# Designing a minibinder for a fungal Inhibitor I9 domain

This site asks a binder to cover exposed aromatic and aliphatic side chains on a set of β-strands while accommodating the polar and charged groups among them and in the adjoining loops. The target is the Inhibitor I9 domain of subtilisin-like protease 12 from Arthroderma gypseum, and the binder is a helical protein of 86 residues. All structures and mutation effects described here come from computational prediction, not measurement.

Target sequence: YIVVMKNGVSSHQFSSHVRWLKRAHRRNLAKRVAPFTEGLSSTWDIAGWQAYSGSFDKDTIQEILNHENVEFVEPNREMKA

Starting binder: SEEERLRARVMAQLLYFLQEKAKEAKKNGETDVEKVFLKAMDEFFAQNAKAGAYGLSPQEWAKMREEFENDPKFQAIFKALVKQFQ

This is the structural model for those sequences.
């Protein structure tokens, strides 16, 4: 998954979101016997564009989608030849 | 607008693809990060155009690439990514 933040989100708000995300993912993994997801992989805070990538369980994805500062969540696509 | 949302989704996929290519190139000892990114741009747009991704024609993909290349926001992000991986 790739998670893209709304325009105008500050670096402080983005950092707070990422910290919340790490806690939410850990919490949701601890609740389940479901397969392991690795969680956060990369973050980007570049020229007003803020996003991150990672592998998250269904409950974590739903919480991310409901978050005030998230614009959209994009599933990763295989692009390699 | 729907077109703006599609462009944002494509930009996210493109930036993810560029970073994955840079990681792979660095692992293989490549030091010219900008060259790696330019080649990856060619690959990304060619593969999506060939696949008809998002239901867009090859001509629509070529237009979208030009729009990104001329977008000051994308230019700034591209330059920052080059610095990050150098």
């Amino acid at each position: 998954y790739i998670v893209v933040m709304k325009n105008g989100v500050s670096s402080h708000q983005f950092s707070s979101h990422v910290r919340w995300l790490k806690r939410a993912h850990r919490r949701n993994l601890a609740k389940r016997v479901a397969p392991f997801t690795e969680g956060l992989s990369s973050t980007w805070d570049i020229a007003g564009w803020q996003a991150y990538s990672g592998s998250f369980d269904k409950d974590t994805i739903q919480e991310i989608l409901n978050h005030e500062n998230v614009e959209f969540v994009e599933p990763n696509r295989e692009m390699k030849a | 607008s729907e077109e703006e949302r599609l462009r944002a989704r494509v930009m996210a996929q493109l930036l993810y693809f560029l970073q994955e290519k840079a990681k792979e190139a660095k692992k293989n000892g490549e030091t010219d990060v900008e060259k790696v990114f330019l080649k990856a741009m060619d690959e990304f747009f060619a593969q999506n155009a060939k696949a008809g991704a998002y239901g867009l024609s090859p001509q629509e993909w070529a237009k979208m690439r030009e729009e990104f290349e001329n977008d000051p926001k994308f230019q700034a992000i591209f330059k920052a990514l080059v610095k990050q991986f150098q």

Binder helix 1 initially supplies most of the interface, lying across target Ile2, Trp44, Trp49, Phe72 and Glu74, while helix 4 meets target Ile46 and Trp49. Each mutant is compared with the parent sequence, the best design so far, and its mutations are kept only if it comes out ahead. Residues belong to the binder unless marked as the target's.

## 1. Tyr16, Gln19 and Asn48

This mutant has histidine in place of both Tyr16 and Gln19, and leucine in place of Asn48. Tyr16 rests against target Ile2, Trp44, Ser53 and Asn76, Gln19 hydrogen-bonds to target Trp44, and Asn48 has no steady partner. Predicted binding is about the same. Both histidines touch target Trp44 and Leu48 reaches target Met79, so new packing may offset the hydrogen bonds that are lost.

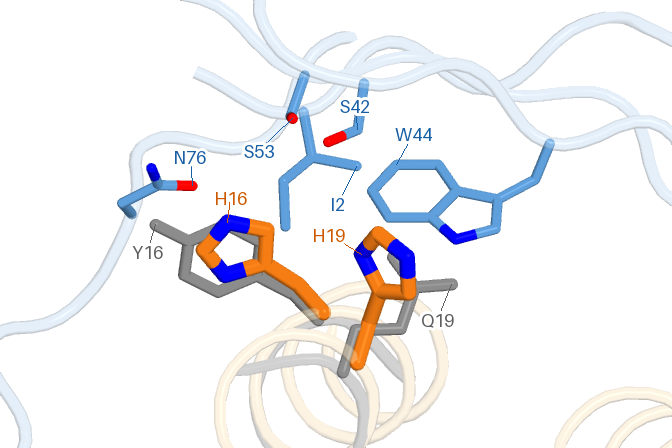
Histidine in place of Tyr16 and Gln19, with old side chains gray, new ones orange, and target Ile2, Ser42, Trp44, Ser53 and Asn76 blue. Only one of the repeated predictions is pictured each time, with dashes for its possible hydrogen bonds; only those that persist from model to model count as bonds in the text.

## 2. Lys73

Histidine goes in place of Lys73, a helix 4 residue that grazes target Asn7 and Trp49. The mutant scores level with the parent sequence. His73 hydrogen-bonds to the backbone of target Ala47, but Gln13 loses its bond to target Glu74, perhaps an even trade.

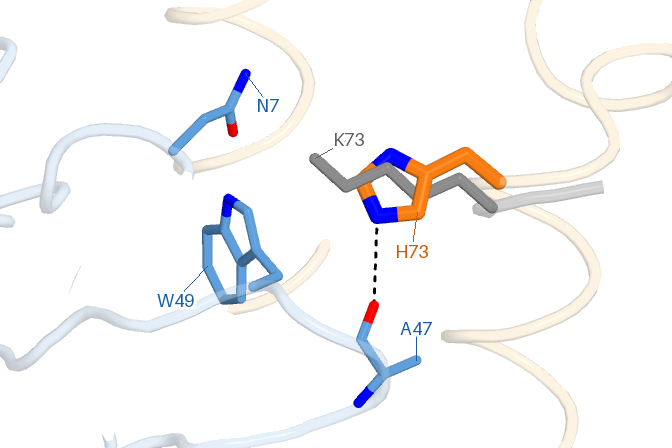
Histidine in place of Lys73, with target Asn7, Ala47 and Trp49.

## 3. Gln19 and Asn48

Lysine stands in place of Gln19, the hydrogen-bond partner of target Trp44, and valine in place of Asn48, which has no stable contact. Predicted binding is far weaker, and the binder cannot be placed reliably. A charge beside the tryptophan or a β-branched residue within helix 2 could be responsible.

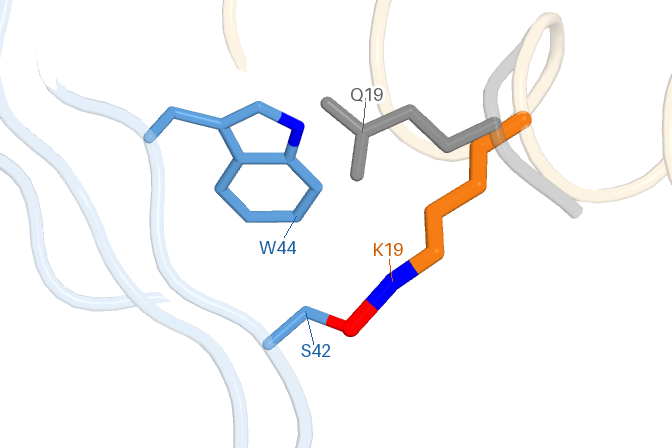
Lysine in place of Gln19, with target Ser42 and Trp44.

## 4. Arg9, Tyr16 and Gln19

Helix 1 takes tyrosine in place of both Arg9 and Gln19, and serine in place of Tyr16. Arg9 lies against target Phe72 and forms a salt bridge with target Glu74, while the other two both touch target Trp44. The mutant comes out far behind in the prediction, with no dependable bound arrangement. Removing a charge pair and a large packing surface together may cost too much.

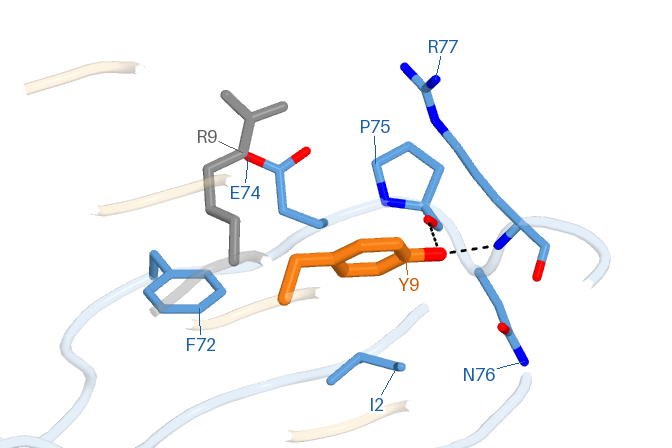
Tyrosine in place of Arg9, with target residues including Phe72 and Glu74.

## 5. Lys27 and Lys50

Alanine in place of Lys27 and arginine in place of Lys50 alter two positions without steady target contact. The predicted effect is neutral. Neither new residue engages the target, and helix 1 exchanges hydrogen bonds to target Ser42 and Trp44 for others to target Asn76 and Arg77.

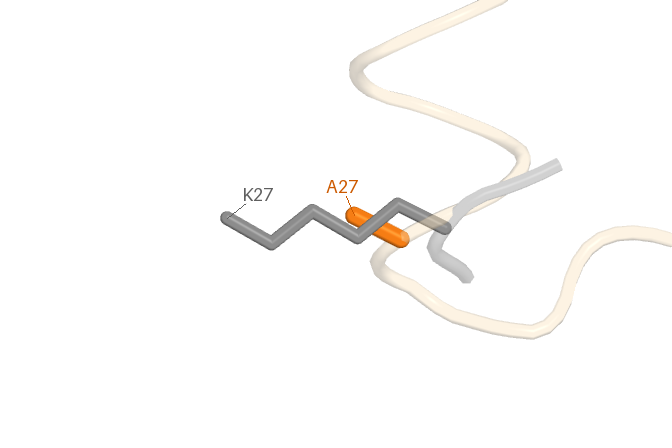
Alanine in place of Lys27, with no target residue near enough to draw.

## 6. Gln47 and Lys73

The mutations are leucine in place of Gln47, which brushes target Lys80, and isoleucine in place of Lys73, which brushes target Asn7 and Trp49. This mutant scores below the parent sequence. Its placement is too uncertain for contacts to explain why.

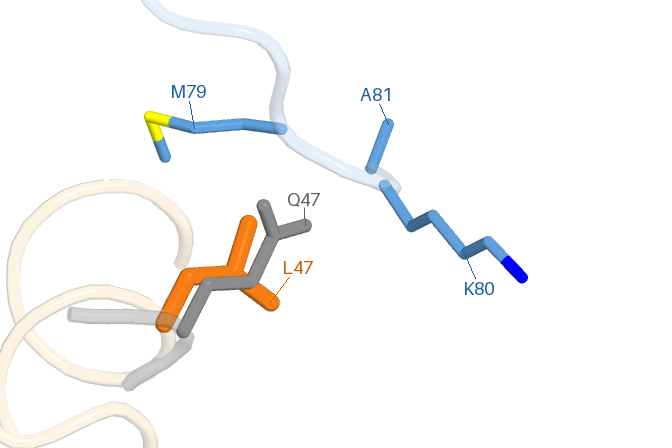
Leucine in place of Gln47, with target Met79, Lys80 and Ala81.

## 7. Gln47

Leucine in place of Gln47, at the edge of target Lys80, now appears alone. Predicted binding hardly moves. Leu47 settles against target Met79 and helix 4 gains packing on target Ile46, while helix 1 loses contacts. The previous drop therefore probably involves Ile73, alone or in combination.

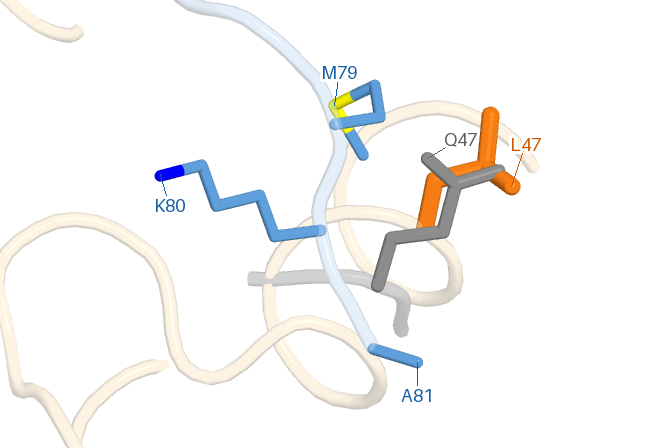
Leucine in place of Gln47, beside target Met79, Lys80 and Ala81.

## 8. Met11 and Gln19

Glutamine goes in place of Met11, which lies against target Trp49, and histidine in place of Gln19, which hydrogen-bonds to target Trp44. The mutant comes out ahead in the prediction and becomes the parent sequence. Gln11 only skims target Trp49, His19 rests on target Trp44, and Lys23 loses its bond to target Ser42. Ring-to-ring packing may help, but the contacts do not clearly explain the gain, and neither mutation is tested alone.

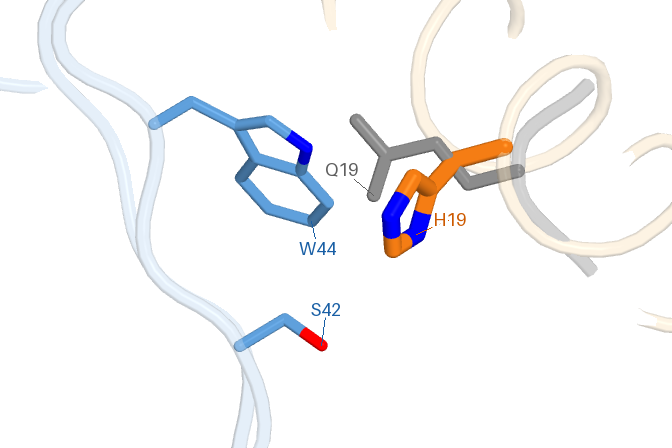
Histidine in place of Gln19, with target Ser42 and Trp44.

## 9. Glu3 and Gln13

This mutant has tyrosine in place of Glu3, which lacks a target partner, and arginine in place of Gln13, which hydrogen-bonds to target Glu74 and the backbone of target Pro75. It roughly ties with the parent sequence. Arg13 keeps the backbone bond and forms a salt bridge with target Glu74, but Phe44 leaves target Met79, possibly cancelling any benefit.

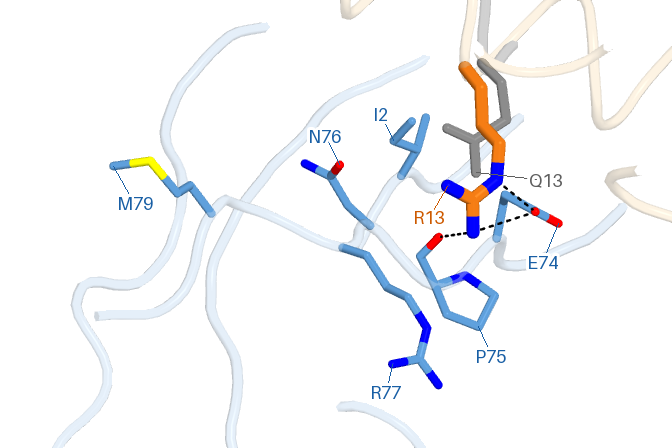
Arginine in place of Gln13, with target residues including Glu74, Pro75 and Met79.

## 10. Gln11, Gln47 and Lys83

Methionine returns in place of Gln11, with tyrosine in place of Gln47 and glutamate in place of Lys83. Gln11 lightly touches target Trp49, Gln47 grazes target Lys80 and Ala81, and Lys83 has no steady contact. The prediction is essentially unchanged. Met11 regains its packing on target Trp49 and Tyr47 meets target Met79. New salt bridges form elsewhere, perhaps offset by Arg9 approaching the like charge of target Arg77.

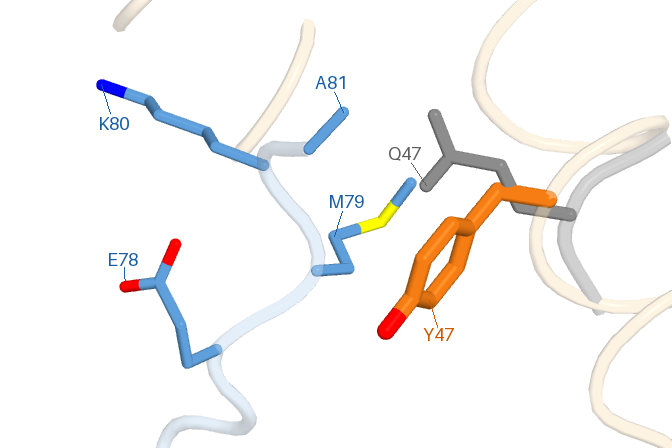
Tyrosine in place of Gln47, with target Glu78, Met79, Lys80 and Ala81.

## 11. Gln13, Lys21 and Asn48

Here arginine is in place of Gln13, glutamine in place of Lys21 and leucine in place of Asn48. Gln13 bonds to target Glu74 and Pro75, Lys21 has no regular partner, and Asn48 just reaches target Met79. Predicted binding is stronger, and all three mutations are kept. Arg13 lies along target Glu74, Gln21 brushes target Ala81, Leu48 packs against target Met79, and Arg9 gains a bond to the backbone of target Val73. Leucine suits the nonpolar methionine, but Leu48 and Arg13 each occur in an earlier neutral mutant, so the gain may depend on the combination.

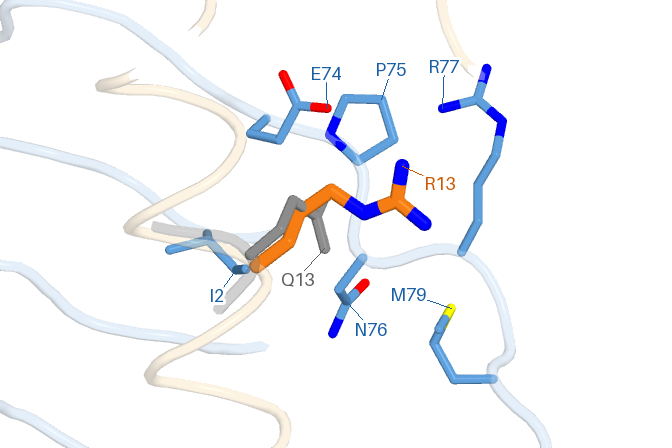
Arginine in place of Gln13, with target residues including Ile2, Glu74 and Arg77.

## 12. Glu3

Tyrosine in place of Glu3 is the only mutation, at a position without steady target contact. The predicted effect is negligible. Tyr3 stays unengaged, and Arg13 gains salt bridges to target Glu74 and Glu78 while Phe17, Phe44 and Gln47 lose target Met79. These shifts may balance.

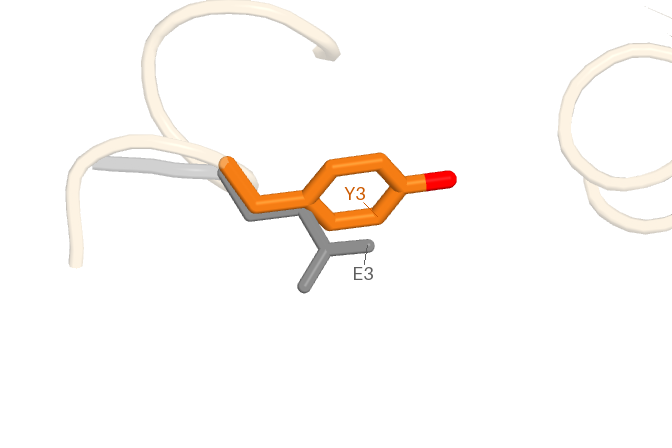
Tyrosine in place of Glu3, with no target residue near enough to draw.

## 13. Gln47

Glutamate goes in place of Gln47, which now touches target Met79 and hydrogen-bonds to the backbone of target Lys80. The mutant falls behind in the prediction. Glu47 makes no lasting contact, and Phe17 and Phe44 also lose target Met79. A likely reason is that an amide can donate a hydrogen bond to a backbone carbonyl, whereas a carboxylate cannot and is costlier to bury.

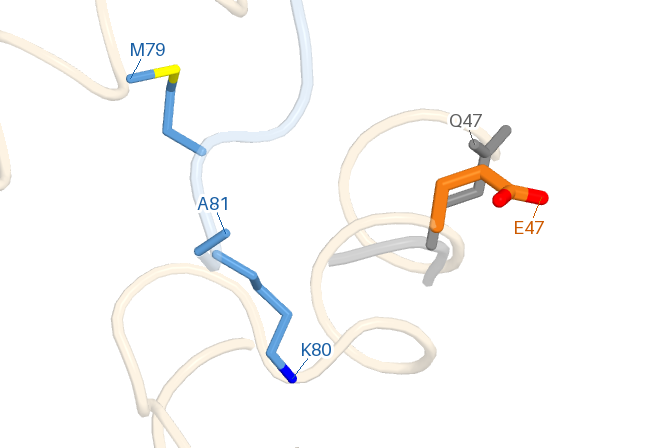
Glutamate in place of Gln47, with target Met79, Lys80 and Ala81.

## 14. Glu34

Helix 2 takes leucine in place of Glu34, which has no steady target partner. The mutant scores slightly above the parent sequence and replaces it. Leu34 does not engage the target either, so the contacts offer no explanation.

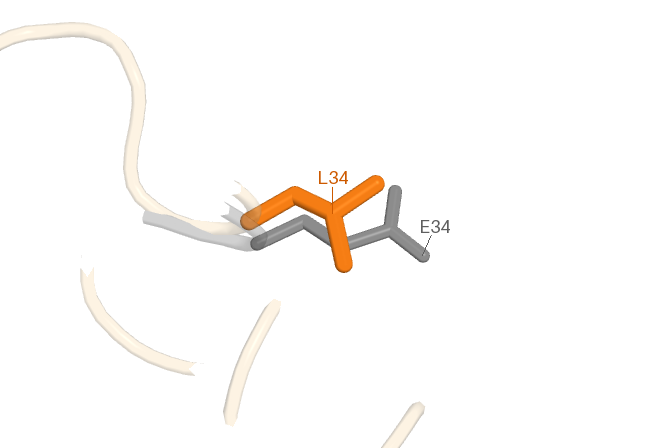
Leucine in place of Glu34, with no target residue near enough to draw.

## 15. Tyr16

Asparagine stands in place of Tyr16, which touches target Ile2 and Ser53 and hydrogen-bonds to target Asn76. The predicted effect is slightly positive, and the mutation is kept. Asn16 preserves that bond and fits against target Ile2 and Trp44, while His19 gains hydrogen bonds to target Ser42 and Trp44. The smaller side chain may let the helix sit closer.

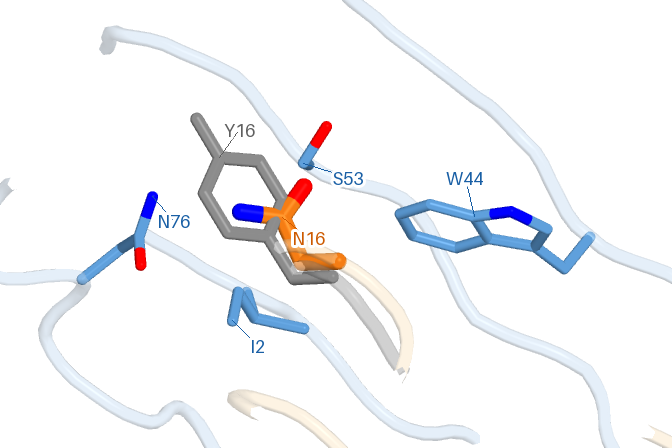
Asparagine in place of Tyr16, with target Ile2, Trp44, Ser53 and Asn76.

## 16. Gln47

The updated parent sequence receives glutamate in place of Gln47, which lies against target Met79 and Lys80 and bonds to the latter's backbone. Predicted binding is again weaker. This time Glu47 keeps the packing on target Met79, which points to the missing backbone bond or the added charge as the cause.

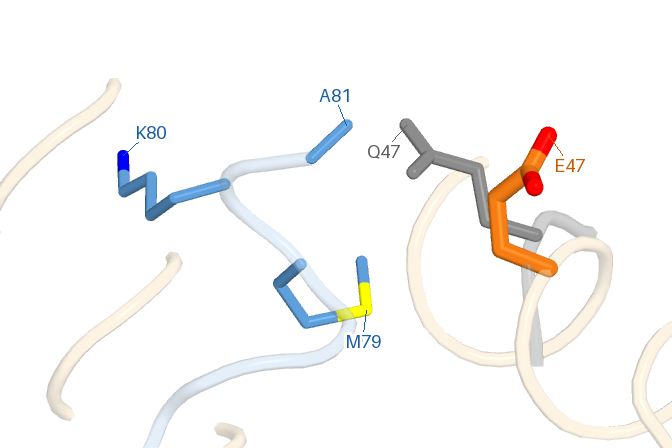
Glutamate in place of Gln47, beside target Met79, Lys80 and Ala81.

## 17. Lys50 and Gln75

Arginine goes in place of both Lys50 and Gln75, neither in steady contact with the target. The mutant scores about even with the parent sequence. Arg50 just grazes target Ala81 and Arg75 stays free. Added packing by His19 and Lys73 may compensate for Arg9 losing its salt bridge to target Glu74.

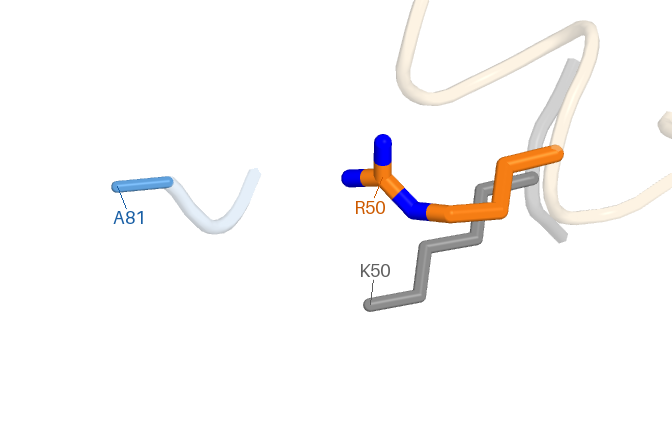
Arginine in place of Lys50, with target Ala81.

## 18. Lys39 and Ala49

Helix 2 receives arginine in place of both Lys39 and Ala49, which have no stable target contacts. The mutant comes out slightly ahead in the prediction, and both mutations are kept. Neither arginine engages the target, leaving the small gain unexplained.

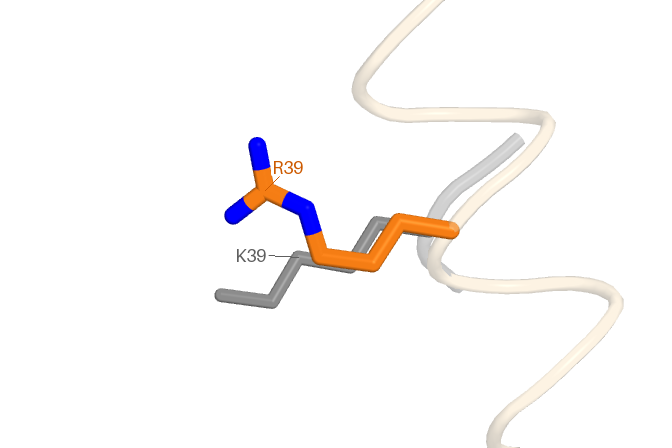
Arginine in place of Lys39, with no target residue near enough to draw.

## The resulting design

Mutant 18 is the best overall, with a confidently modelled interface and far stronger predicted binding than the starting binder. It carries Gln11, Arg13, Asn16, His19, Gln21, Leu34, Arg39, Leu48 and Arg49.

Final binder: SEEERLRARVQARLLNFLHEQAKEAKKNGETDVLKVFLRAMDEFFAQLRKAGAYGLSPQEWAKMREEFENDPKFQAIFKALVKQFQ

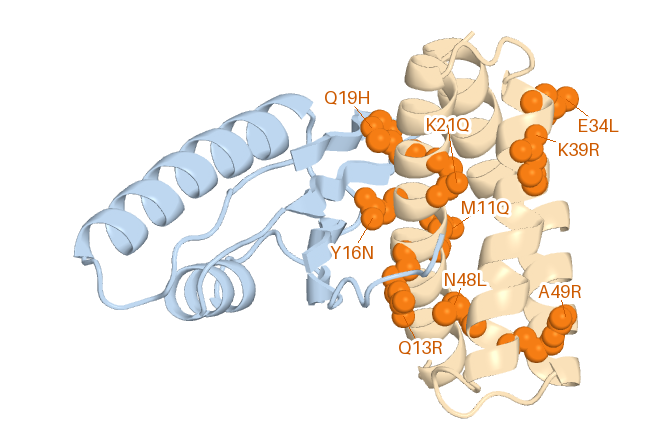
The final complex, with the target pale blue, the binder pale orange and side chains that differ from the start as orange spheres.

## What this target wants

The predictions favor a helix across the strands, with small Ala8 and Ala12 over target Phe72 and long, basic Arg9 and Arg13 beside target Glu74, which also hydrogen-bonds to Tyr54. Near target Ile2 and Trp44, they favor a compact amide at position 16 and accommodate a histidine ring at 19. Nonpolar Leu15, Ile77 and Leu81 cover target Trp49 and Ile46, although these, like the two alanines and Tyr54, are never varied.

At the target's C-terminal loop, the favored design surrounds target Met79 with hydrophobic Phe17, Phe44 and Leu48, and uses neutral Gln47 to hydrogen-bond to the backbone of target Lys80.

The clearest thing to avoid is glutamate at position 47, despite the nearby target lysine. The predictions also disfavor Lys19 with Val48, Tyr9 with Ser16 and Tyr19, and Ile73 with Leu47, though no single member of these combinations is shown to be responsible.